Client: The target is a bacterial anti-sigma factor antagonist: MYQKIDVEMTIEGGVGVVEFKVPMITDVEAVSVVSRQIKEFIERERPTILIVDFEGVKFFSSQLLGLLLHVRSKLDVYGGEVVISAINPQLYRVFKITNLDNIFRFFPDKENAIEALSAE

The starting nanobody is: QVQLVESGGGMVQPGGSLRLSCAASGFTLSGYLMSWVRRAPGKGPEWVSTIYDMVDYTDYADSVKGRFTISRDNAKNTLYLQMNSLKPEDTALYYCAKYGGGGPGPNGYWGQGTQVTVSS

Predicted structure:
């Protein structure tokens, strides 16, 4: 039996928002289930912007990095963008050491991301 | 200057195999997110596969999983797509794409494409 990861997915003004509602994103089966849910969401809604919000997230496994890359690849095809919000400094370092900080934009929280990207 | 040149396309019967190549110049493949994207007649672009060595990541669209394999040869600065068990639905113009760094397209560079035609 796998540990369920609670995730919320919404559309706000044409912007997709994915919010992880748990502090630890590490269980292999649970991450796989959430990944399928997110993939189905972006296929259905085809958002031009997807905000992946890490508010309250303290740790995640490399499997989550794979999810972010997959989702980015899907959006890239129709000119969409994936952005990251509310990531803490220690987790941001994971993006730095993997050079992923060069392919995602980062915002302090989802509200700032929505505001900035709506003004574009 | 960054260039991506695809080759290895051609006509093949259903069930056949082809290996596509993407020769990169002006940058080193390692350290960049690289993808294959295809465009079937009368359709928009469809993501096929992505590779990113920094986190040992490879992934595929559901329609090609188990049949296609993405790889790279860093010594030759070349990206590959091995396509097995080809179907008429795989008929398309295949592009490789580099993400990150400056350039035209959806946050990256695209090659000119190589045509794959699968028919009896």
């Amino acid at each position: 039996m796998y540990q369920k990861i609670d995730v919320e997915m919404t559309i706000e003004g044409g912007v997709g928002v994915v919010e992880f509602k748990v502090p630890m994103i590490t269980d292999v089966e649970a991450v796989s289930v959430v990944s399928r849910q997110i993939k189905e969401f972006i296929e259905r809604e085809r958002p031009t912007i997807l905000i992946v919000d890490f508010e309250g997230v303290k740790f995640f496994s490399s499997q989550l990095l794979g999810l972010l890359l997959h989702v980015r690849s899907k959006l890239d095809v129709y000119g969409g963008e994936v952005v990251i919000s509310a990531i803490n400094p220690q987790l941001y370092r994971v993006f730095k050491i993997t050079n992923l900080d060069n392919i995602f934009r980062f915002f302090p929280d989802k509200e700032n991301a929505i505001e900035a990207l709506s003004a574009e | 200057q960054v260039q991506l040149v695809e080759s290895g396309g051609g006509m093949v019967q259903p069930g056949g195999s082809l290996r596509l190549s993407c020769a990169a110049s002006g940058f080193t493949l390692s350290g960049y997110l690289m993808s294959w994207v295809r465009r079937a007649p009368g359709k928009g672009p469809e993501w096929v596969s992505t590779i990113y060595d920094m986190v040992d990541y490879t992934d595929y669209a559901d329609s090609v999983k188990g049949r296609f394999t993405i790889s790279r040869d860093n010594a030759k600065n070349t990206l590959y797509l091995q396509m097995n068990s080809l179907k008429p639905e795989d008929t398309a113009l295949y592009y490789c794409a580099k993400y990150g760094g400056g350039g035209p397209g959806p946050n990256g560079y695209w090659g000119q494409g190589t045509q794959v035609t699968v028919s009896s």

How does it sit?

Consultant: Numbering each chain sequentially, the binder's CDR2 meets target G66, L69, H70, S73, T98 and L100. Its framework residues V37, P45 and W47 cover the target helix from H70 to V77, and CDR3 reaches target D76. All structures and binding changes here are computed by a model, not measured.

Client: What does L33Y/Y52D/Y99L do? Binder L33 and Y52 touch target L69, Y52 also meets target L100 and T98, and Y99 contacts target D76.

Consultant: It is predicted to bind far more weakly, with no reliable placement. Aspartate may suit those target leucines poorly, though the mutations are not separated.

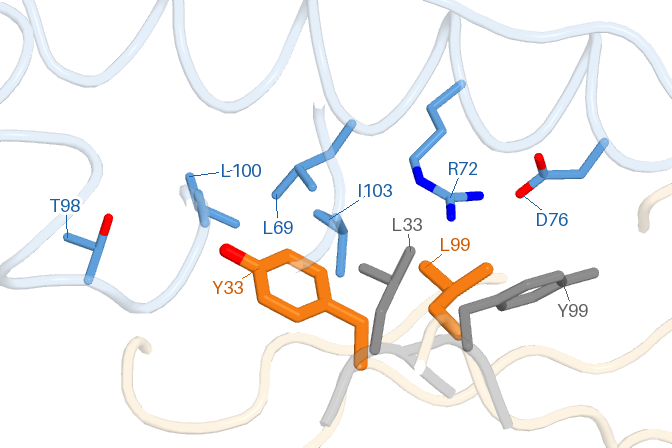
L33Y/Y99L overlaid on the parent pose near target L69 and D76, with old side chains gray, new ones orange and target residues blue. Throughout, dashed lines are the polar contacts of just the one model drawn; the text follows the consensus of the predictions, so the two can differ.

Client: And Y57M/N107D? Binder Y57 lies against target G66 and L69 and hydrogen-bonds to H70's backbone; N107 grazes target R72.

Consultant: Binding is predicted to be severely impaired, and the pose is uncertain. Methionine cannot supply tyrosine's hydroxyl, which may matter.

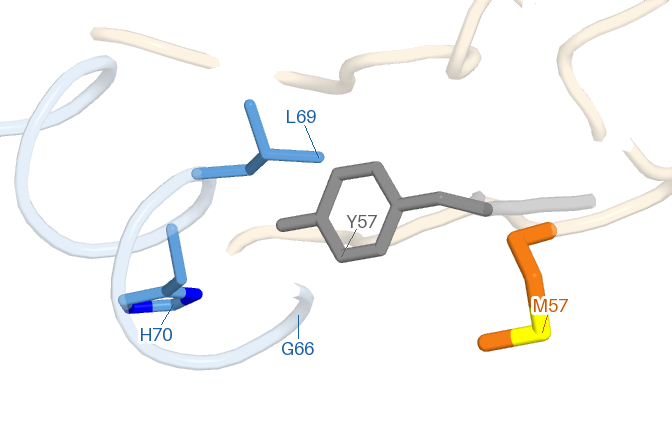
Y57M overlaid near target G66, L69 and H70.

Client: S35D/Y57H/N107M changes those positions plus binder S35, which brushes target S73.

Consultant: This design is predicted to bind much more weakly, without a settled pose. A charge at 35 or the smaller ring at 57 could be responsible.

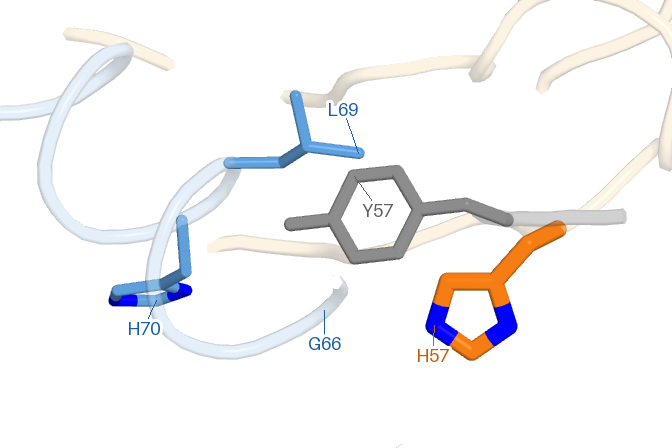
Y57H overlaid near target G66, L69 and H70.

Client: What about L33V/N107G, at the contacts with target L69 and, faintly, R72?

Consultant: The pair is predicted to impair binding greatly, leaving no dependable pose. Valine may be too short to cover target L69.

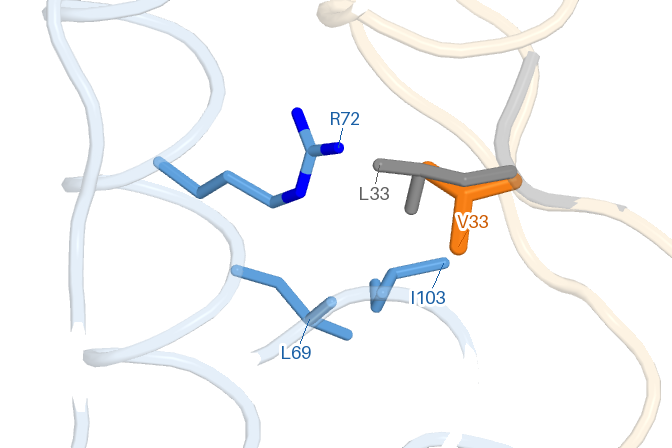
L33V overlaid near target L69, R72 and I103.

Client: Y57E/D59N replaces both binder residues that hydrogen-bond to target H70.

Consultant: The nanobody is predicted to bind far more weakly, and its position is unclear. Glutamate probably makes a poor substitute for a ring lying against target G66 and L69.

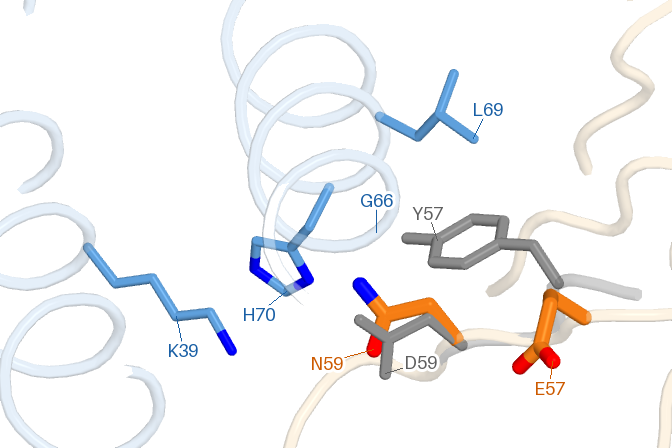
Y57E/D59N overlaid near target G66, L69 and H70.

Client: L33V/G101P/N107G revisits the contacts with target L69 and R72, and changes binder G101, which has no stable partner.

Consultant: It is predicted to bind far more weakly than the parent sequence. The placement is unresolved, so proline apparently cannot offset the other two mutations.

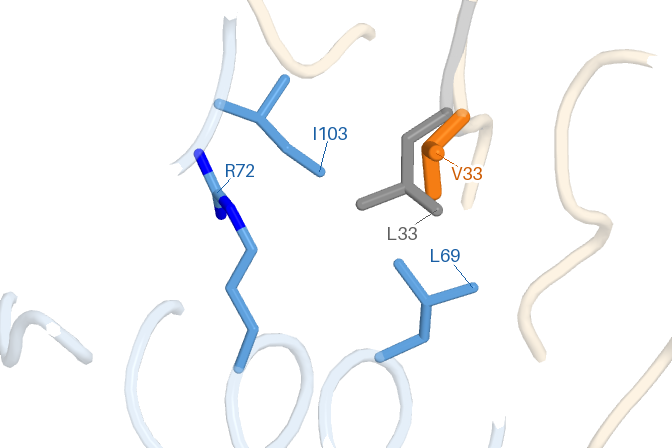
L33V overlaid near target L69, R72 and I103.

Client: And L33V/Y52F? Both old residues touch target L69, and Y52 hydrogen-bonds to the backbone of target T98.

Consultant: These mutations are predicted to impair binding severely, with no trustworthy pose. Phenylalanine keeps the ring but lacks the hydroxyl; that loss or the shorter valine might explain it.

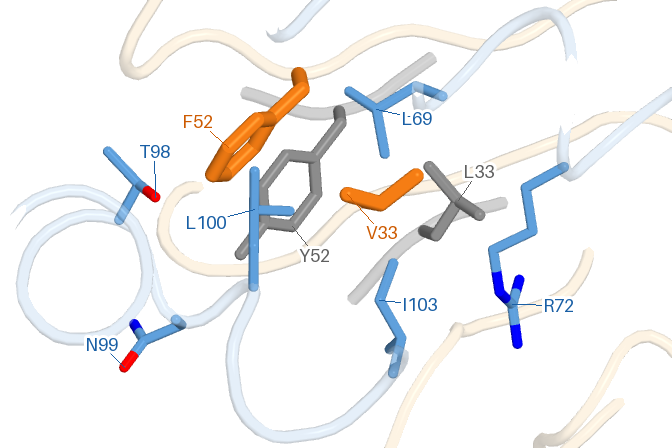
L33V/Y52F near target L69, T98 and L100.

Client: What of T50Q/M54L/Y57W? Binder T50 hydrogen-bonds to target S73, M54 skims target I97 to N99, and Y57 meets target G66, L69 and H70.

Consultant: This one is predicted to bind much more weakly and cannot be placed reliably. The larger residues at 50 and 57 may crowd the target helix.

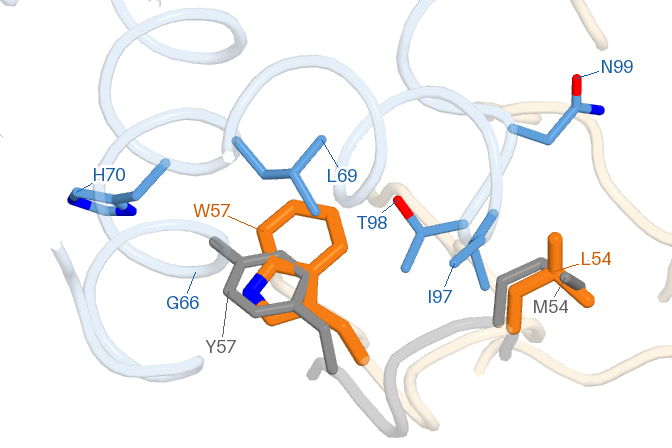
M54L/Y57W near target G66, L69, H70 and T98.

Client: How about G100L/N107G? Binder G100 lightly touches target I103, and N107 grazes target R72.

Consultant: It is predicted to bind more tightly and becomes the parent sequence. Binder L100 only brushes target R72 and G107 has no lasting contact, so the contacts don't explain the gain. A change in loop shape is possible.

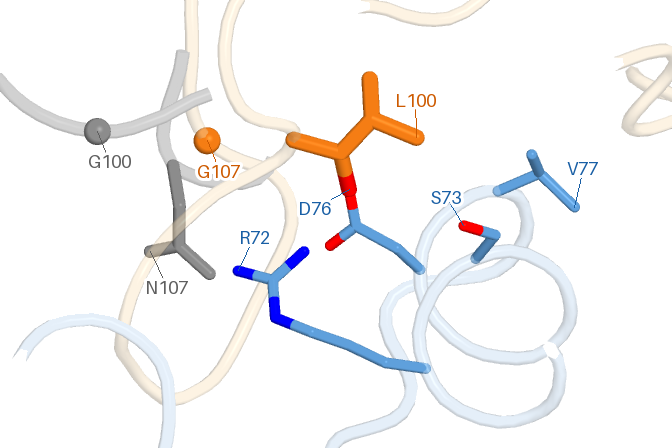
G100L/N107G near target R72 and D76, with the old binder overlaid on the new pose.

Client: And Y99W/P104L? In this parent, binder Y99 grazes target R72 and P104 rests on target E81.

Consultant: Binding is predicted to be greatly impaired, with an uncertain pose. Losing proline could loosen CDR3, although either mutation might be responsible.

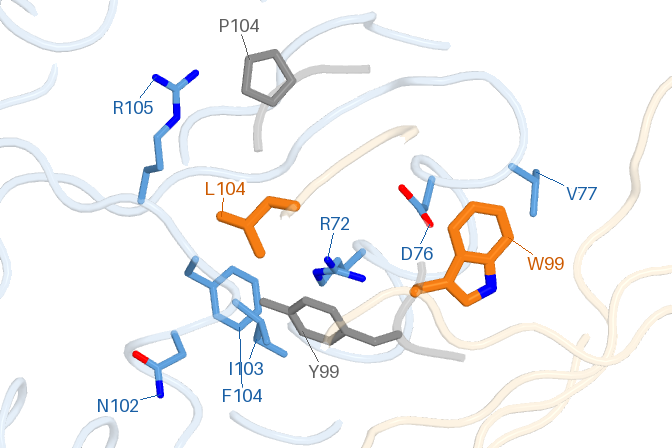
Y99W/P104L overlaid near target R72, D76 and I103.

Client: V55I/Y99W pairs that tryptophan with a change at binder V55, which rests on target T98.

Consultant: The design is predicted to bind far more tightly, and both mutations are carried forward. Binder I55 reaches target L65 and L69 as well as T98, and W99 lies against target D76. Binder L33 also gains target R72, while G103's backbone bonds to target E81. The larger side chains probably fill the interface better, which casts suspicion on P104L in the previous design.

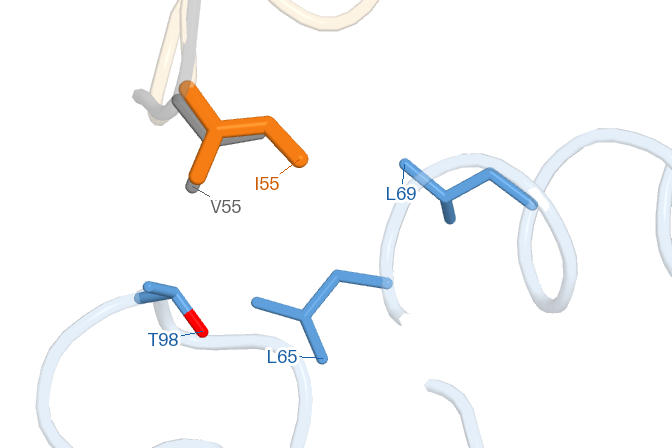
V55I near target L65, L69 and T98.

Client: What about W99Y/L100D/P104F? Binder W99 touches target D76, binder L100's backbone bonds to target R72, and P104 now has no steady partner.

Consultant: Together they are predicted to impair binding severely, leaving the placement unclear. The smaller ring at 99, or a new negative charge near target D76, may contribute.

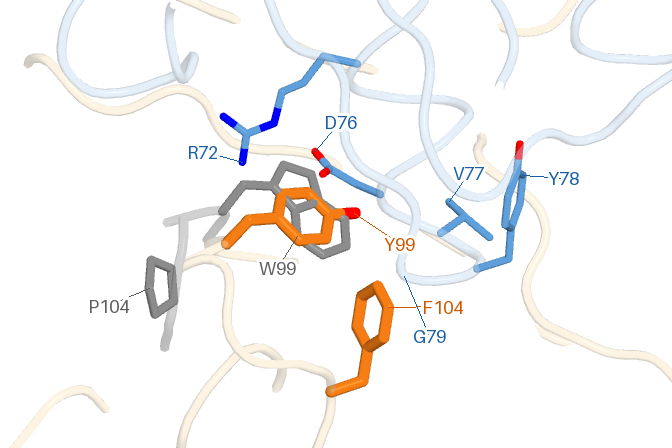
W99Y/P104F overlaid near target R72, D76 and V77.

Client: S35L/D59Y changes a faint contact with target S73 and a hydrogen bond to target H70.

Consultant: It is predicted to bind much more weakly, with no convincing pose. These small polar positions may have little room for bulk.

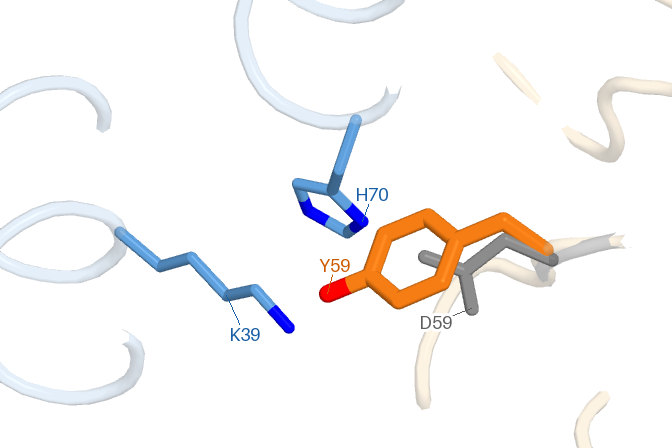
D59Y overlaid near target K39 and H70.

Client: And Y52I/L100K? Binder Y52 meets target L69, T98 and L100; the binder's own L100 bonds through its backbone to target R72.

Consultant: The pair is predicted to impair binding greatly, and no pose is dependable. Isoleucine cannot make tyrosine's hydrogen bond, and lysine may be repelled by target R72.

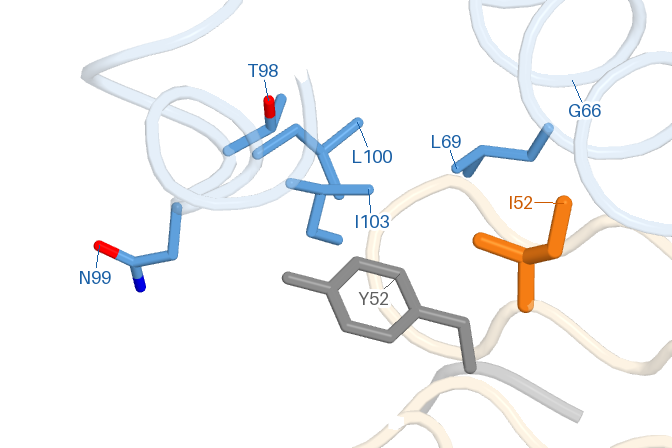
Y52I near target L69, T98 and L100.

Client: Y52F/G101P alters that tyrosine and binder G101, which now skims target R72, N102 and I103.

Consultant: Compared with the parent sequence, it is predicted to bind far more weakly. Its placement is uncertain, but the missing hydroxyl is again a suspect.

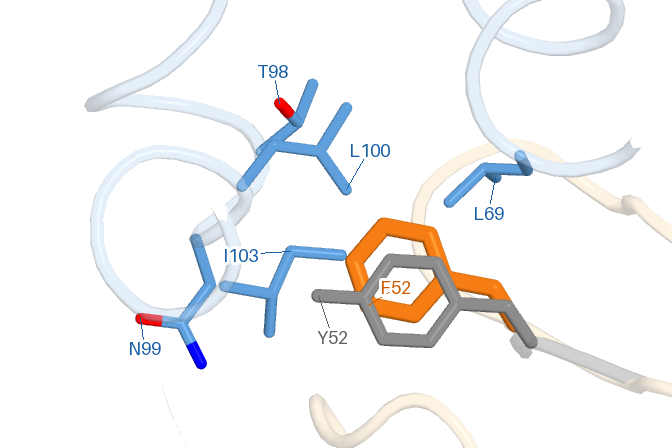
Y52F near target T98, N99 and L100.

Client: Y52S/M54Q/G101M changes those two positions plus binder M54, which rests on target T98 and N99.

Consultant: Binding is predicted to be severely impaired, without a settled pose. Serine has a hydroxyl but probably lacks tyrosine's reach, and the other mutations may add to the loss.

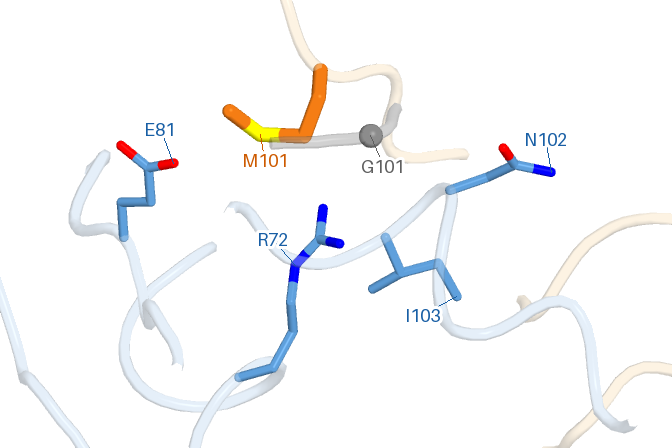
G101M overlaid near target R72, N102 and I103.

Client: What does D53G/G101P/G108S do? Binder D53 and G108 have no stable contacts, and G101 grazes target R72, N102 and I103.

Consultant: It is predicted to bind far more tightly and becomes the parent sequence. Binder S108 hydrogen-bonds to target D76, P101 keeps the same light contacts, and G53 has no steady partner. Binder W99 gains target L69, R72 and S73, while binder L33, W47 and Y52 lose packing against target R72, V77 and L69, respectively. The new bond and a stiffer CDR3 may both help, though no mutation is isolated.

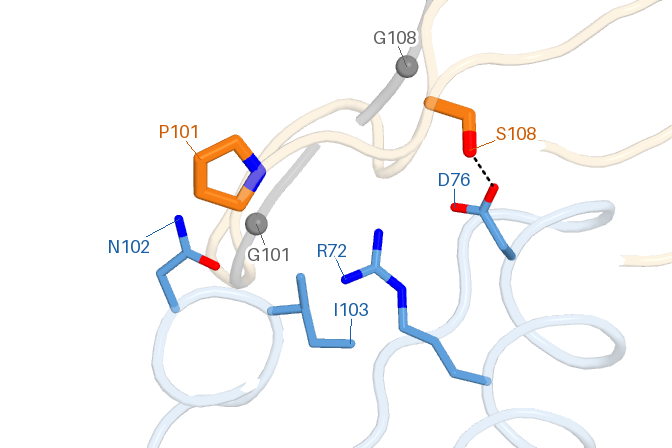
G101P/G108S near target R72, D76 and N102.

Client: And G102Y/G107N? Through their backbones, binder G102 bonds to target N102, and G107 now bonds to target R72 and D76.

Consultant: This design is predicted to bind more weakly. Binder Y102 keeps its backbone bond and adds target R105, and P101 settles against target N102. Binder N107 keeps target R72 but trades D76 for G80's backbone, and binder G103 loses target E81. The lost bonds may outweigh the added packing.

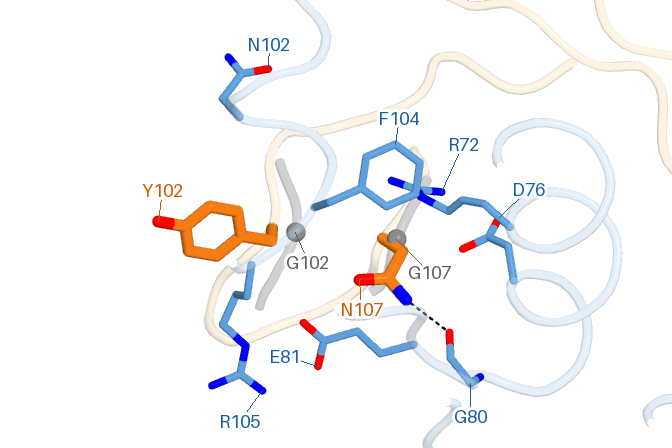
G102Y/G107N near target R72, D76, G80 and R105.

Client: What about Y52F/M54G? Binder Y52 bonds to the backbones of target T98 and N99 and touches target L100; M54 rests on target N99.

Consultant: It is predicted to impair binding greatly. Binder F52 lies against target N99, L100 and I103 without those bonds, and G54 merely brushes target T98. Binder Y57 loses a bond to target G66, and W99 trades target L69 and R72 for D76, although binder L33 and W47 regain contacts. Removing both the hydroxyl and the methionine side chain probably loosens CDR2's hold.

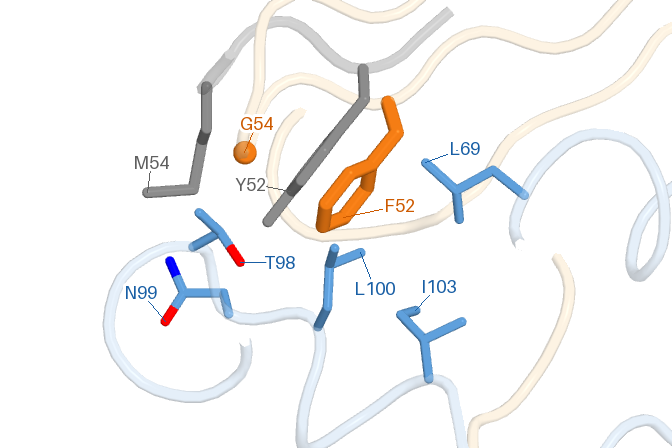
Y52F/M54G near target T98, N99 and L100.

Client: Which design comes out best?

Consultant: The one carrying D53G/V55I/Y99W/G100L/G101P/N107G/G108S, which has a confidently modelled interface and is predicted to bind far more tightly than the start: QVQLVESGGGMVQPGGSLRLSCAASGFTLSGYLMSWVRRAPGKGPEWVSTIYGMIDYTDYADSVKGRFTISRDNAKNTLYLQMNSLKPEDTALYYCAKWLPGGPGPGSYWGQGTQVTVSS

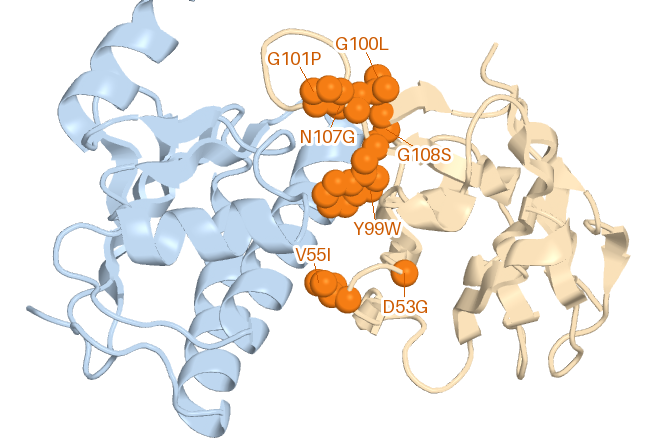
The final complex, with the target pale blue, the binder pale orange and side chains differing from the start as orange spheres.

Client: So what does this target want?

Consultant: The predictions favor hydrophobic cover over the target helix from G66 to V77, supplied by binder L33, V37, P45, W47, Y57 and W99, with M54 and I55 against target N99 and T98. They favor tyrosines at binder 52 and 57, whose rings pack while their hydroxyls reach the target backbone. Small polar residues at binder 50, 59 and 108 bond to target S73, H70 and D76, respectively. In CDR3, binder L100 and glycines 102, 103 and 107 offer backbone bonds to target R72, D76, E81 and N102.

The predictions argue against replacing binder L33, Y52 or Y57, adding bulk at 35, 50 or 59, or placing a charge at 100. Every design combines mutations, so these single-position preferences remain inferences.